# Side-chain replacements in a minibinder against a bacterial L,D-transpeptidase domain protein

The binder covered a tryptophan-rich stretch of strand and loop on the target, a bacterial L,D-TPase catalytic domain-containing protein, along with a neighboring charged loop. It was a 68-residue minibinder that met this surface with two helices and their connecting loop.

Target sequence: MVAIGSLCTIRMQAPVRVVARMRKTWFLLFLWIMFGLSPLAAEETPDIEIWLRERVGRFGDYEFPIIGGSAEYPTPVGAFQVEWKSRLWWSKQWNAPMPYAVFFYGGAAIHEGSLSSHSHGCVRVPASAARYIYNLAREKQTRVFVYP

Starting binder: QSKLDQKFRRKMERIDDKLVRRVSKLMNERGLEIEDPEVMAVIDKYQDKFKAAYKKYKKKKAKEEANQ

Structure prediction before any mutation:
Amino acid sequence: MVAIGSLCTIRMQAPVRVVARMRKTWFLLFLWIMFGLSPLAAEETPDIEIWLRERVGRFGDYEFPIIGGSAEYPTPVGAFQVEWKSRLWWSKQWNAPMPYAVFFYGGAAIHEGSLSSHSHGCVRVPASAARYIYNLAREKQTRVFVYP
Amino acid sequence: QSKLDQKFRRKMERIDDKLVRRVSKLMNERGLEIEDPEVMAVIDKYQDKFKAAYKKYKKKKAKEEANQ
Repeated sequence: MVAIGSLCTIRMQAPVRVVARMRKTWFLLFLWIMFGLSPLAAEETPDIEIWLRERVGRFGDYEFPIIGGSAEYPTPVGAFQVEWKSRLWWSKQWNAPMPYAVFFYGGAAIHEGSLSSHSHGCVRVPASAARYIYNLAREKQTRVFVYP
Repeated sequence: QSKLDQKFRRKMERIDDKLVRRVSKLMNERGLEIEDPEVMAVIDKYQDKFKAAYKKYKKKKAKEEANQ
């Protein structure tokens, strides 16, 4: 192992953080030696896009149905980032679980839930979509766009 | 992605993993429902941990960005 100042750049992607695997197995190389520290090549995630009126969401090439808040408790519209995630969040205000919660603005999150009626502001999605988003989204990196 | 972001992500993952393990133990081994007060107490405790970790991270992140 040489004195480490550089890392190899790789274009292959998994949405999961490659950095954790690479820290355990390999530290390298060319970039450290040539120009100092180079971050591990972790590609950005796709954007999460929510269309409230159309009731559709998209994460990369994956499309899924959604339902947002009521007129009384609207889902925030705008450009945000994933702030943090919880696999099981309990809303004290509504006395209800929010499985696979992906928070993007204050108390608003994307989470698994019924699409049969409007929420109190969160974006509900089917179980498979919620798991997919939760597993792939990255705090303070994945952007969330909410369109009216 | 900064080292501060990576550290925050790892801390949130650890908190989440412990929460899920503890709730699963109560529900699977003792047959409790999610609404049971004992389950809710565990959830509440870990929600406080999430909030505290996030607040600390936001404060450190703001300082990091101000020093840029």

All structures and outcomes here came from computation, and none from the bench. Each candidate was made from, and compared with, the best design so far, called the template. Replacements always refer to binder residues.

## Phe8→Gly, Leu19→Phe and Met40→Gln

Phe8 and Leu19, on the first helix, rested against the target's Glu139 and Leu88, while Met40, on the second, lay on its Trp90. Computed binding fell sharply. No reliable pose emerged, though disturbing so much packing at once was a plausible cause.

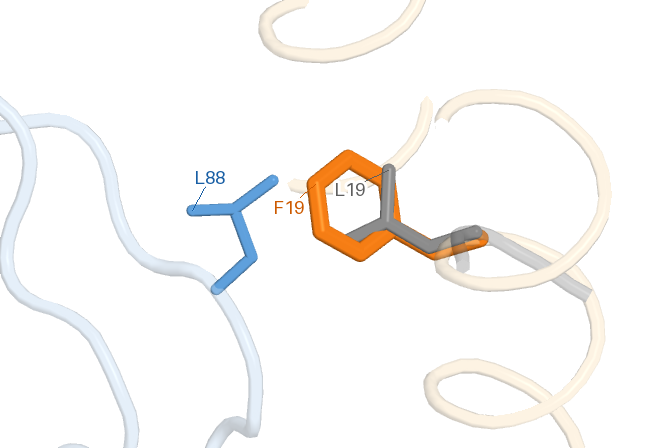
Leu19→Phe near target Leu88, overlaid on the template's pose, with the old side chain gray, the new one orange and target residues blue. Here and below, any dashes link polar atoms that lie close in one sampled model; a bond that most other predictions lack is treated as absent in the text.

## Arg9→Phe, Met12→Gln and Leu19→Pro

Along the first helix, Arg9 sat near the target's like-charged Arg138, Met12 touched its Trp84, and Leu19 its Leu88. This candidate was expected to be a much weaker binder. Its placement was uncertain, but proline, which lacks a backbone NH, may have disrupted the helix.

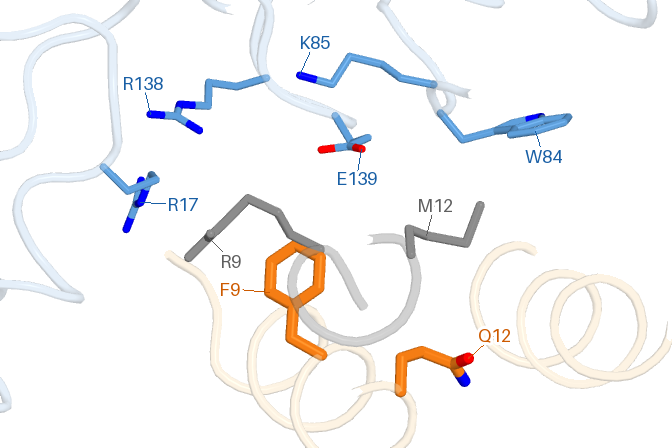
Arg9→Phe and Met12→Gln overlaid on the template's pose, near target Trp84, Arg138 and Glu139.

## Met40→Gln and Phe50→Glu

Met40 covered the target's Trp90, and Phe50, further along the second helix, lay against its Trp84, Ser86 and Trp89. Computed binding hardly moved, and the template was retained.

Gln40 still touched Trp90, and Glu50 hydrogen-bonded to Ser86. That bond may have offset the loss of aromatic packing, of binder Asp16's salt bridge to Arg87 and of binder Leu19's contact with Leu88.

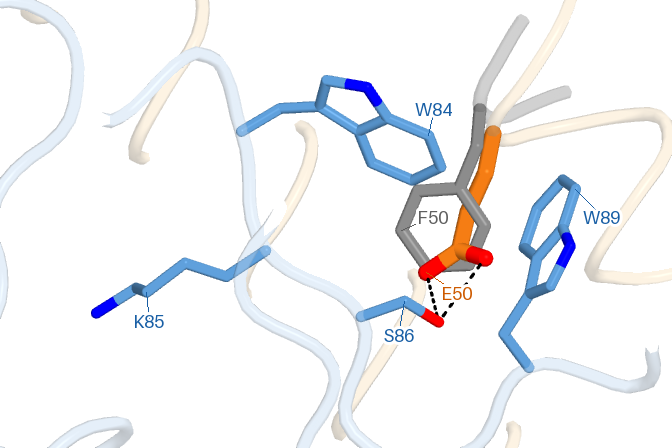
Phe50→Glu beside target Trp84, Ser86 and Trp89.

## Asp16→Gln

Asp16, on the first helix, packed and formed a salt bridge with the target's Arg87, and hydrogen-bonded to both that residue's backbone and target Tyr134. The replacement was predicted to impair binding, and gave no dependable pose. Longer and uncharged, glutamine probably could not reproduce this network.

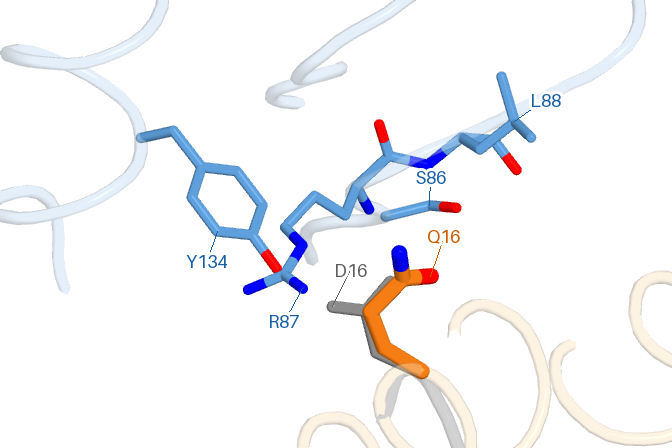
Asp16→Gln overlaid on the template's pose, near target Ser86, Arg87 and Tyr134.

## Gln6→Asp, Arg9→Phe and Asp44→Glu

Gln6 had no steady partner, Arg9 lay near the target's Arg138, and Asp44, on the second helix, paired with its Lys92. The predicted effect was negative. With the docking unresolved, contacts offered no explanation.

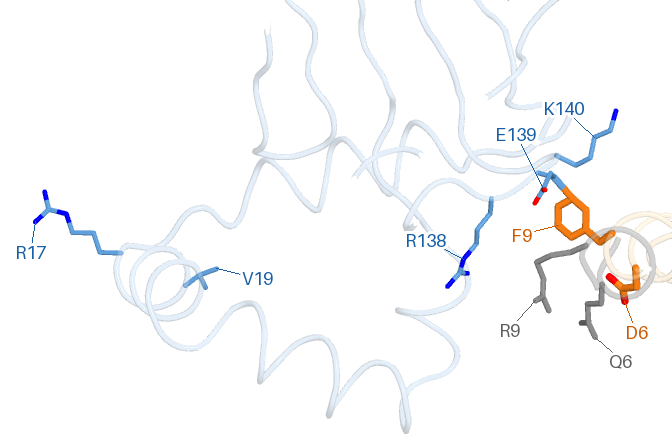
Arg9→Phe and Gln6→Asp, with target Arg138, Glu139 and Lys140.

## Arg10→Trp

Arg10 sat on the first helix without any consistent target contact. The replacement was predicted to boost binding greatly, and this candidate became the template.

Trp10 found no steady partner either, but binder Phe8 now reached the target's Lys140, and Arg9 its Glu139. The benefit was presumably indirect, perhaps a reseating of the helix, and the contacts did not fully explain its size.

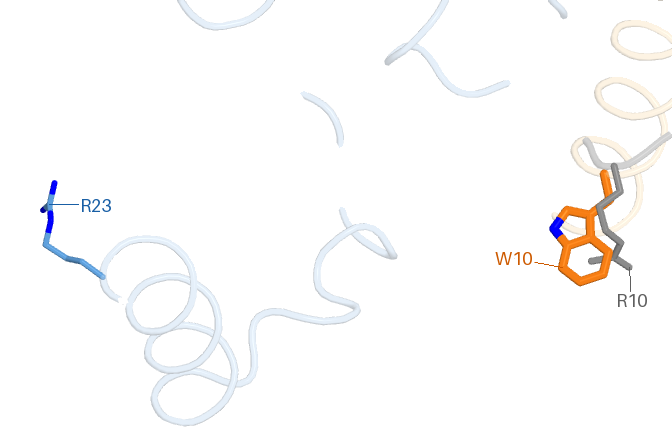
Arg10→Trp, with target Arg23.

## Ala41→Lys and Asp44→Glu

On the second helix, Ala41 made no regular target contact, while Asp44 formed its salt bridge with the target's Lys92. Computed binding went down steeply, leaving no credible pose. An added positive charge near Lys92 or the longer acid might have been responsible.

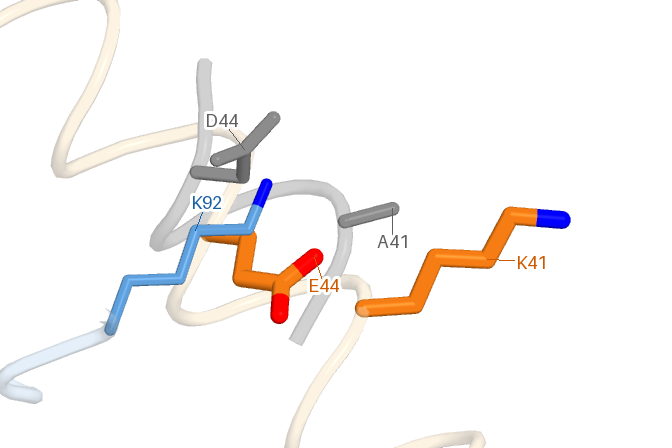
Asp44→Glu and Ala41→Lys near target Lys92.

## Met40→Val, Lys51→Glu and Tyr57→Glu

These second-helix residues touched the target's Trp90, Trp89 and Lys140, respectively. Together the replacements were predicted to diminish binding severely. The complex was poorly defined, but shorter side chains may have left the tryptophans less well covered.

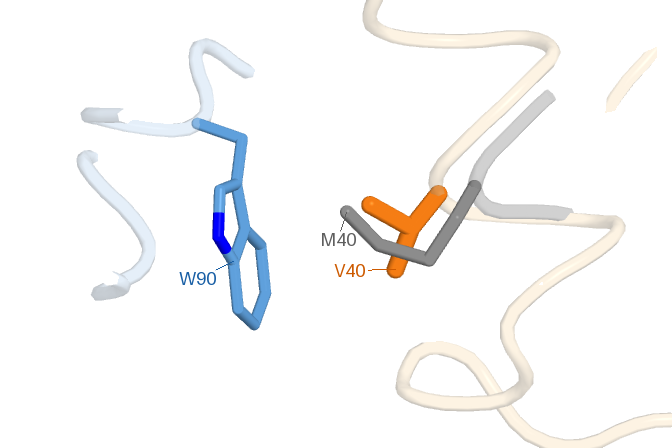
Met40→Val overlaid on the template's pose, near target Trp90.

## Phe8→Leu, Glu35→Asp and Tyr54→Pro

Phe8 lay against the target's Glu139 and Lys140, Glu35 in the connecting loop grazed its Trp90, and Tyr54 on the second helix rested on its Glu83 and Trp84. The predicted effect was strongly negative, with no settled binding mode. Losing aromatic rings and putting proline in a helix were both plausible causes.

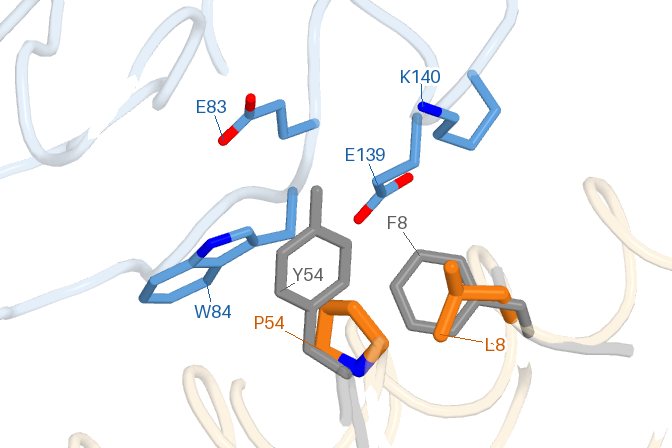
Phe8→Leu and Tyr54→Pro overlaid on the template's pose, near target Glu83, Trp84, Glu139 and Lys140.

## Met40→Arg and Phe50→Gln

Met40 still lay on the target's Trp90, and Phe50 on its Trp84, Ser86 and Trp89. Computed binding went up, and both replacements entered the template.

Arg40 kept the Trp90 contact, while Gln50 packed against Ser86 and hydrogen-bonded to it. Binder Ile34 also reached target Pro97, although Phe8 left Lys140 and Asp44 lost its salt bridge. Arginine's long chain and flat cationic tip suit an indole ring, and an amide suits a serine hydroxyl, so either replacement could have helped.

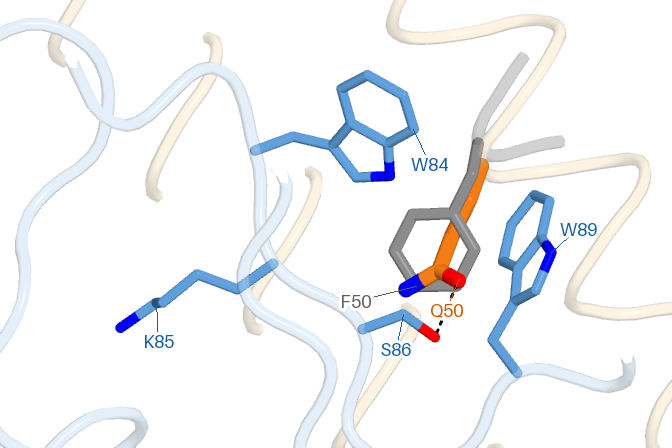
Phe50→Gln beside target Trp84, Ser86 and Trp89.

## Arg40→Gln

Arg40 lay against the target's Trp90. With glutamine there, the candidate was expected to be a weaker binder.

Gln40 also touched the ring, and binder Asp44 regained its salt bridge to Lys92, but Ile34 lost Pro97. This isolated replacement suggested that arginine's reach or charge mattered beyond simple contact.

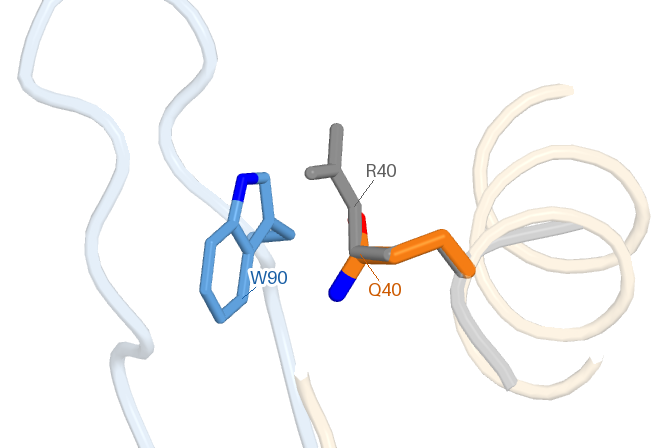
Arg40→Gln near target Trp90, with the template overlaid on the candidate's pose.

## Glu33→Thr, Asp44→Glu and Ala53→Leu

Glu33 in the loop and Ala53 on the second helix had no steady partners, and Asp44 now only brushed the target's Lys92. The set was predicted to impair binding.

Glu44 packed on Lys92, while Thr33 and Leu53 stayed unengaged. Binder Arg40 gained a hydrogen bond to target Asn95 and Ile43 reached Trp89, but Arg9 approached the like-charged Arg138. These mixed shifts gave no clear explanation.

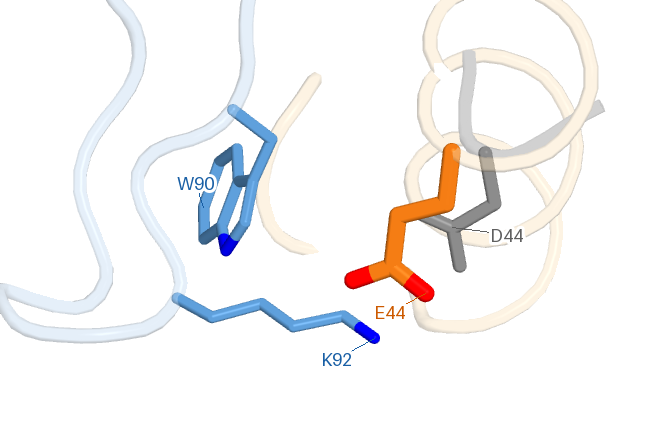
Asp44→Glu with target Trp90 and Lys92.

## Lys63→Glu

Lys63, late in the second helix, had no regular contact with the target. Computed binding was essentially unchanged, so the template stayed. Glu63 was equally unengaged, probably too distant for the charge reversal to matter.

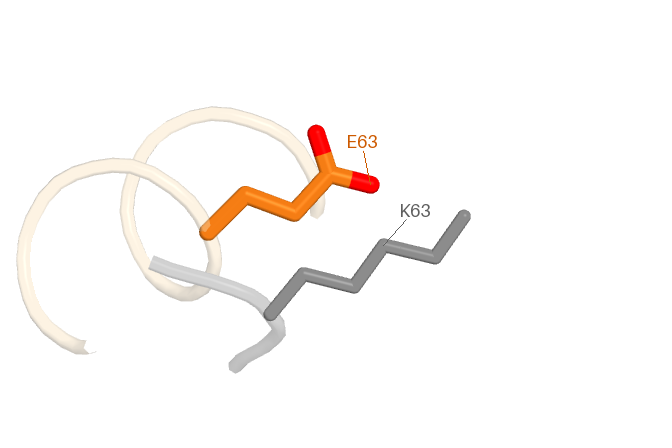
Lys63→Glu, with no target residue near enough to draw.

## Arg9→Gln, Lys51→Phe and Tyr54→Phe

Arg9 touched the target's Arg138 and Glu139, Lys51 its Trp89, and Tyr54 its Glu83 and Trp84. A much weaker binder was expected from this combination.

Gln9 kept only Glu139, and Phe51 scarcely reached Trp89. Phe54 preserved the packing but lacked a hydroxyl to offer Glu83. Any of these might have outweighed a new salt bridge from binder Glu65 to target Lys140.

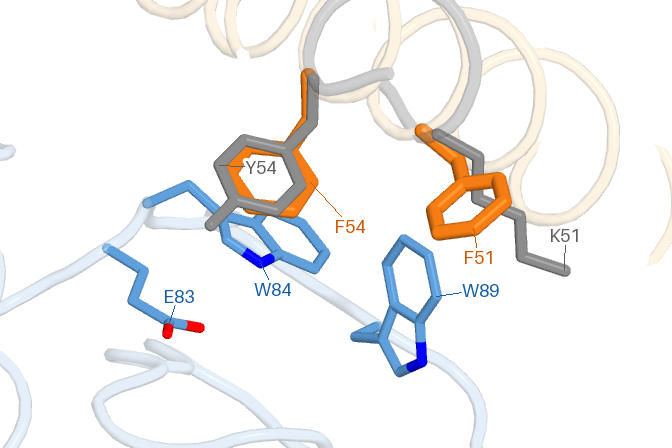
Tyr54→Phe and Lys51→Phe beside target Glu83, Trp84 and Trp89.

## Arg40→Asp and Lys51→Ala

Arg40 and Lys51 laid their long side chains on the target's Trp90 and Trp89, respectively. Computed binding dropped sharply, and no trustworthy pose remained. Both new residues were probably too short to cover the rings, and aspartate also reversed the charge beside Trp90.

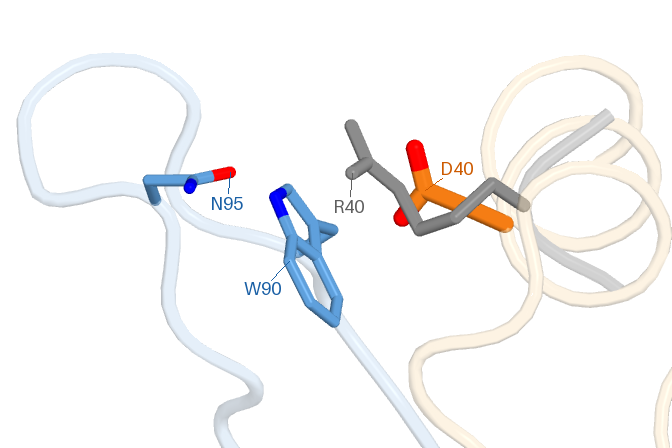
Arg40→Asp overlaid on the template's pose, near target Trp90 and Asn95.

## Leu19→Lys, Lys51→Met and Ala66→Glu

Leu19 rested on the target's Leu88 and Lys51 on its Trp89, while Ala66, near the binder's end, had no steady partner. The replacements were predicted to improve binding, and all were carried forward.

Lys19 hydrogen-bonded to Ser86 and the Leu88 backbone, Met51 kept the Trp89 contact, and Glu66 stayed free. Binder Asp16 gained a hydrogen bond to Ser86 and a salt bridge with Arg87, while losing its Arg87 packing and Tyr134 bond. Binder Phe8 left Glu139, and Glu13 came near that like charge. The richer polar network may have driven the gain, though no replacement was tested alone.

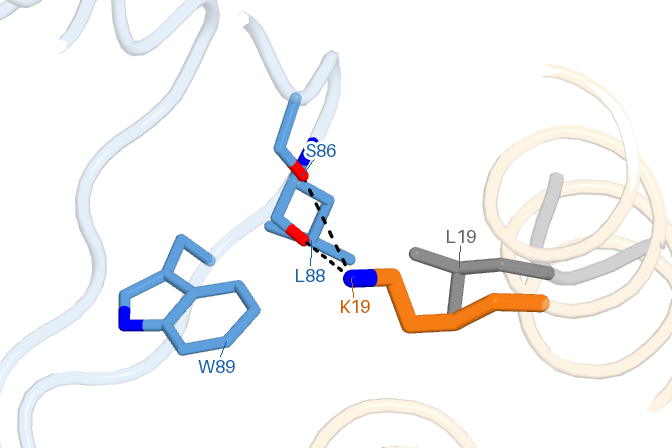
Leu19→Lys beside target Ser86, Leu88 and Trp89.

## What the predictions favored at this surface

That last candidate was the best overall, with a confidently modelled interface and far stronger predicted binding than the start. It carried Arg10→Trp, Leu19→Lys, Met40→Arg, Phe50→Gln, Lys51→Met and Ala66→Glu.

Final binder: QSKLDQKFRWKMERIDDKKVRRVSKLMNERGLEIEDPEVRAVIDKYQDKQMAAYKKYKKKKAKEEENQ

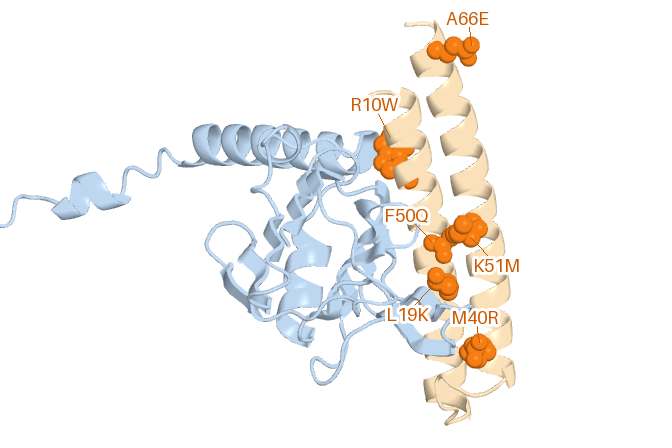
The final complex, with the target pale blue, the binder pale orange and side chains differing from the start as orange spheres.

The predictions favored long, flexible or aromatic side chains over the target's tryptophans. Binder Phe8, Met12 and Tyr54 covered Trp84, with Tyr54 also hydrogen-bonding to Glu83. Gln47, Gln50 and Met51 covered Trp89, and Gln47 also bonded to the Trp90 backbone. Arg40, preferred over glutamine, lay on Trp90 and bonded to Asn95, while the aliphatic Ile34 and Ile43 packed on Leu88.

Around target Ser86 and Arg87, the modelled interface favored polar partners: an acid at binder position 16, supported by Asp17, and lysine at 19. Tryptophan at 10 was favored despite lacking a steady contact.

The predictions argued against glutamine at 16 and, less firmly because these came in combinations, against helical prolines, short side chains at 40 or 51, loss of Phe8 or Tyr54, and glutamate at 44.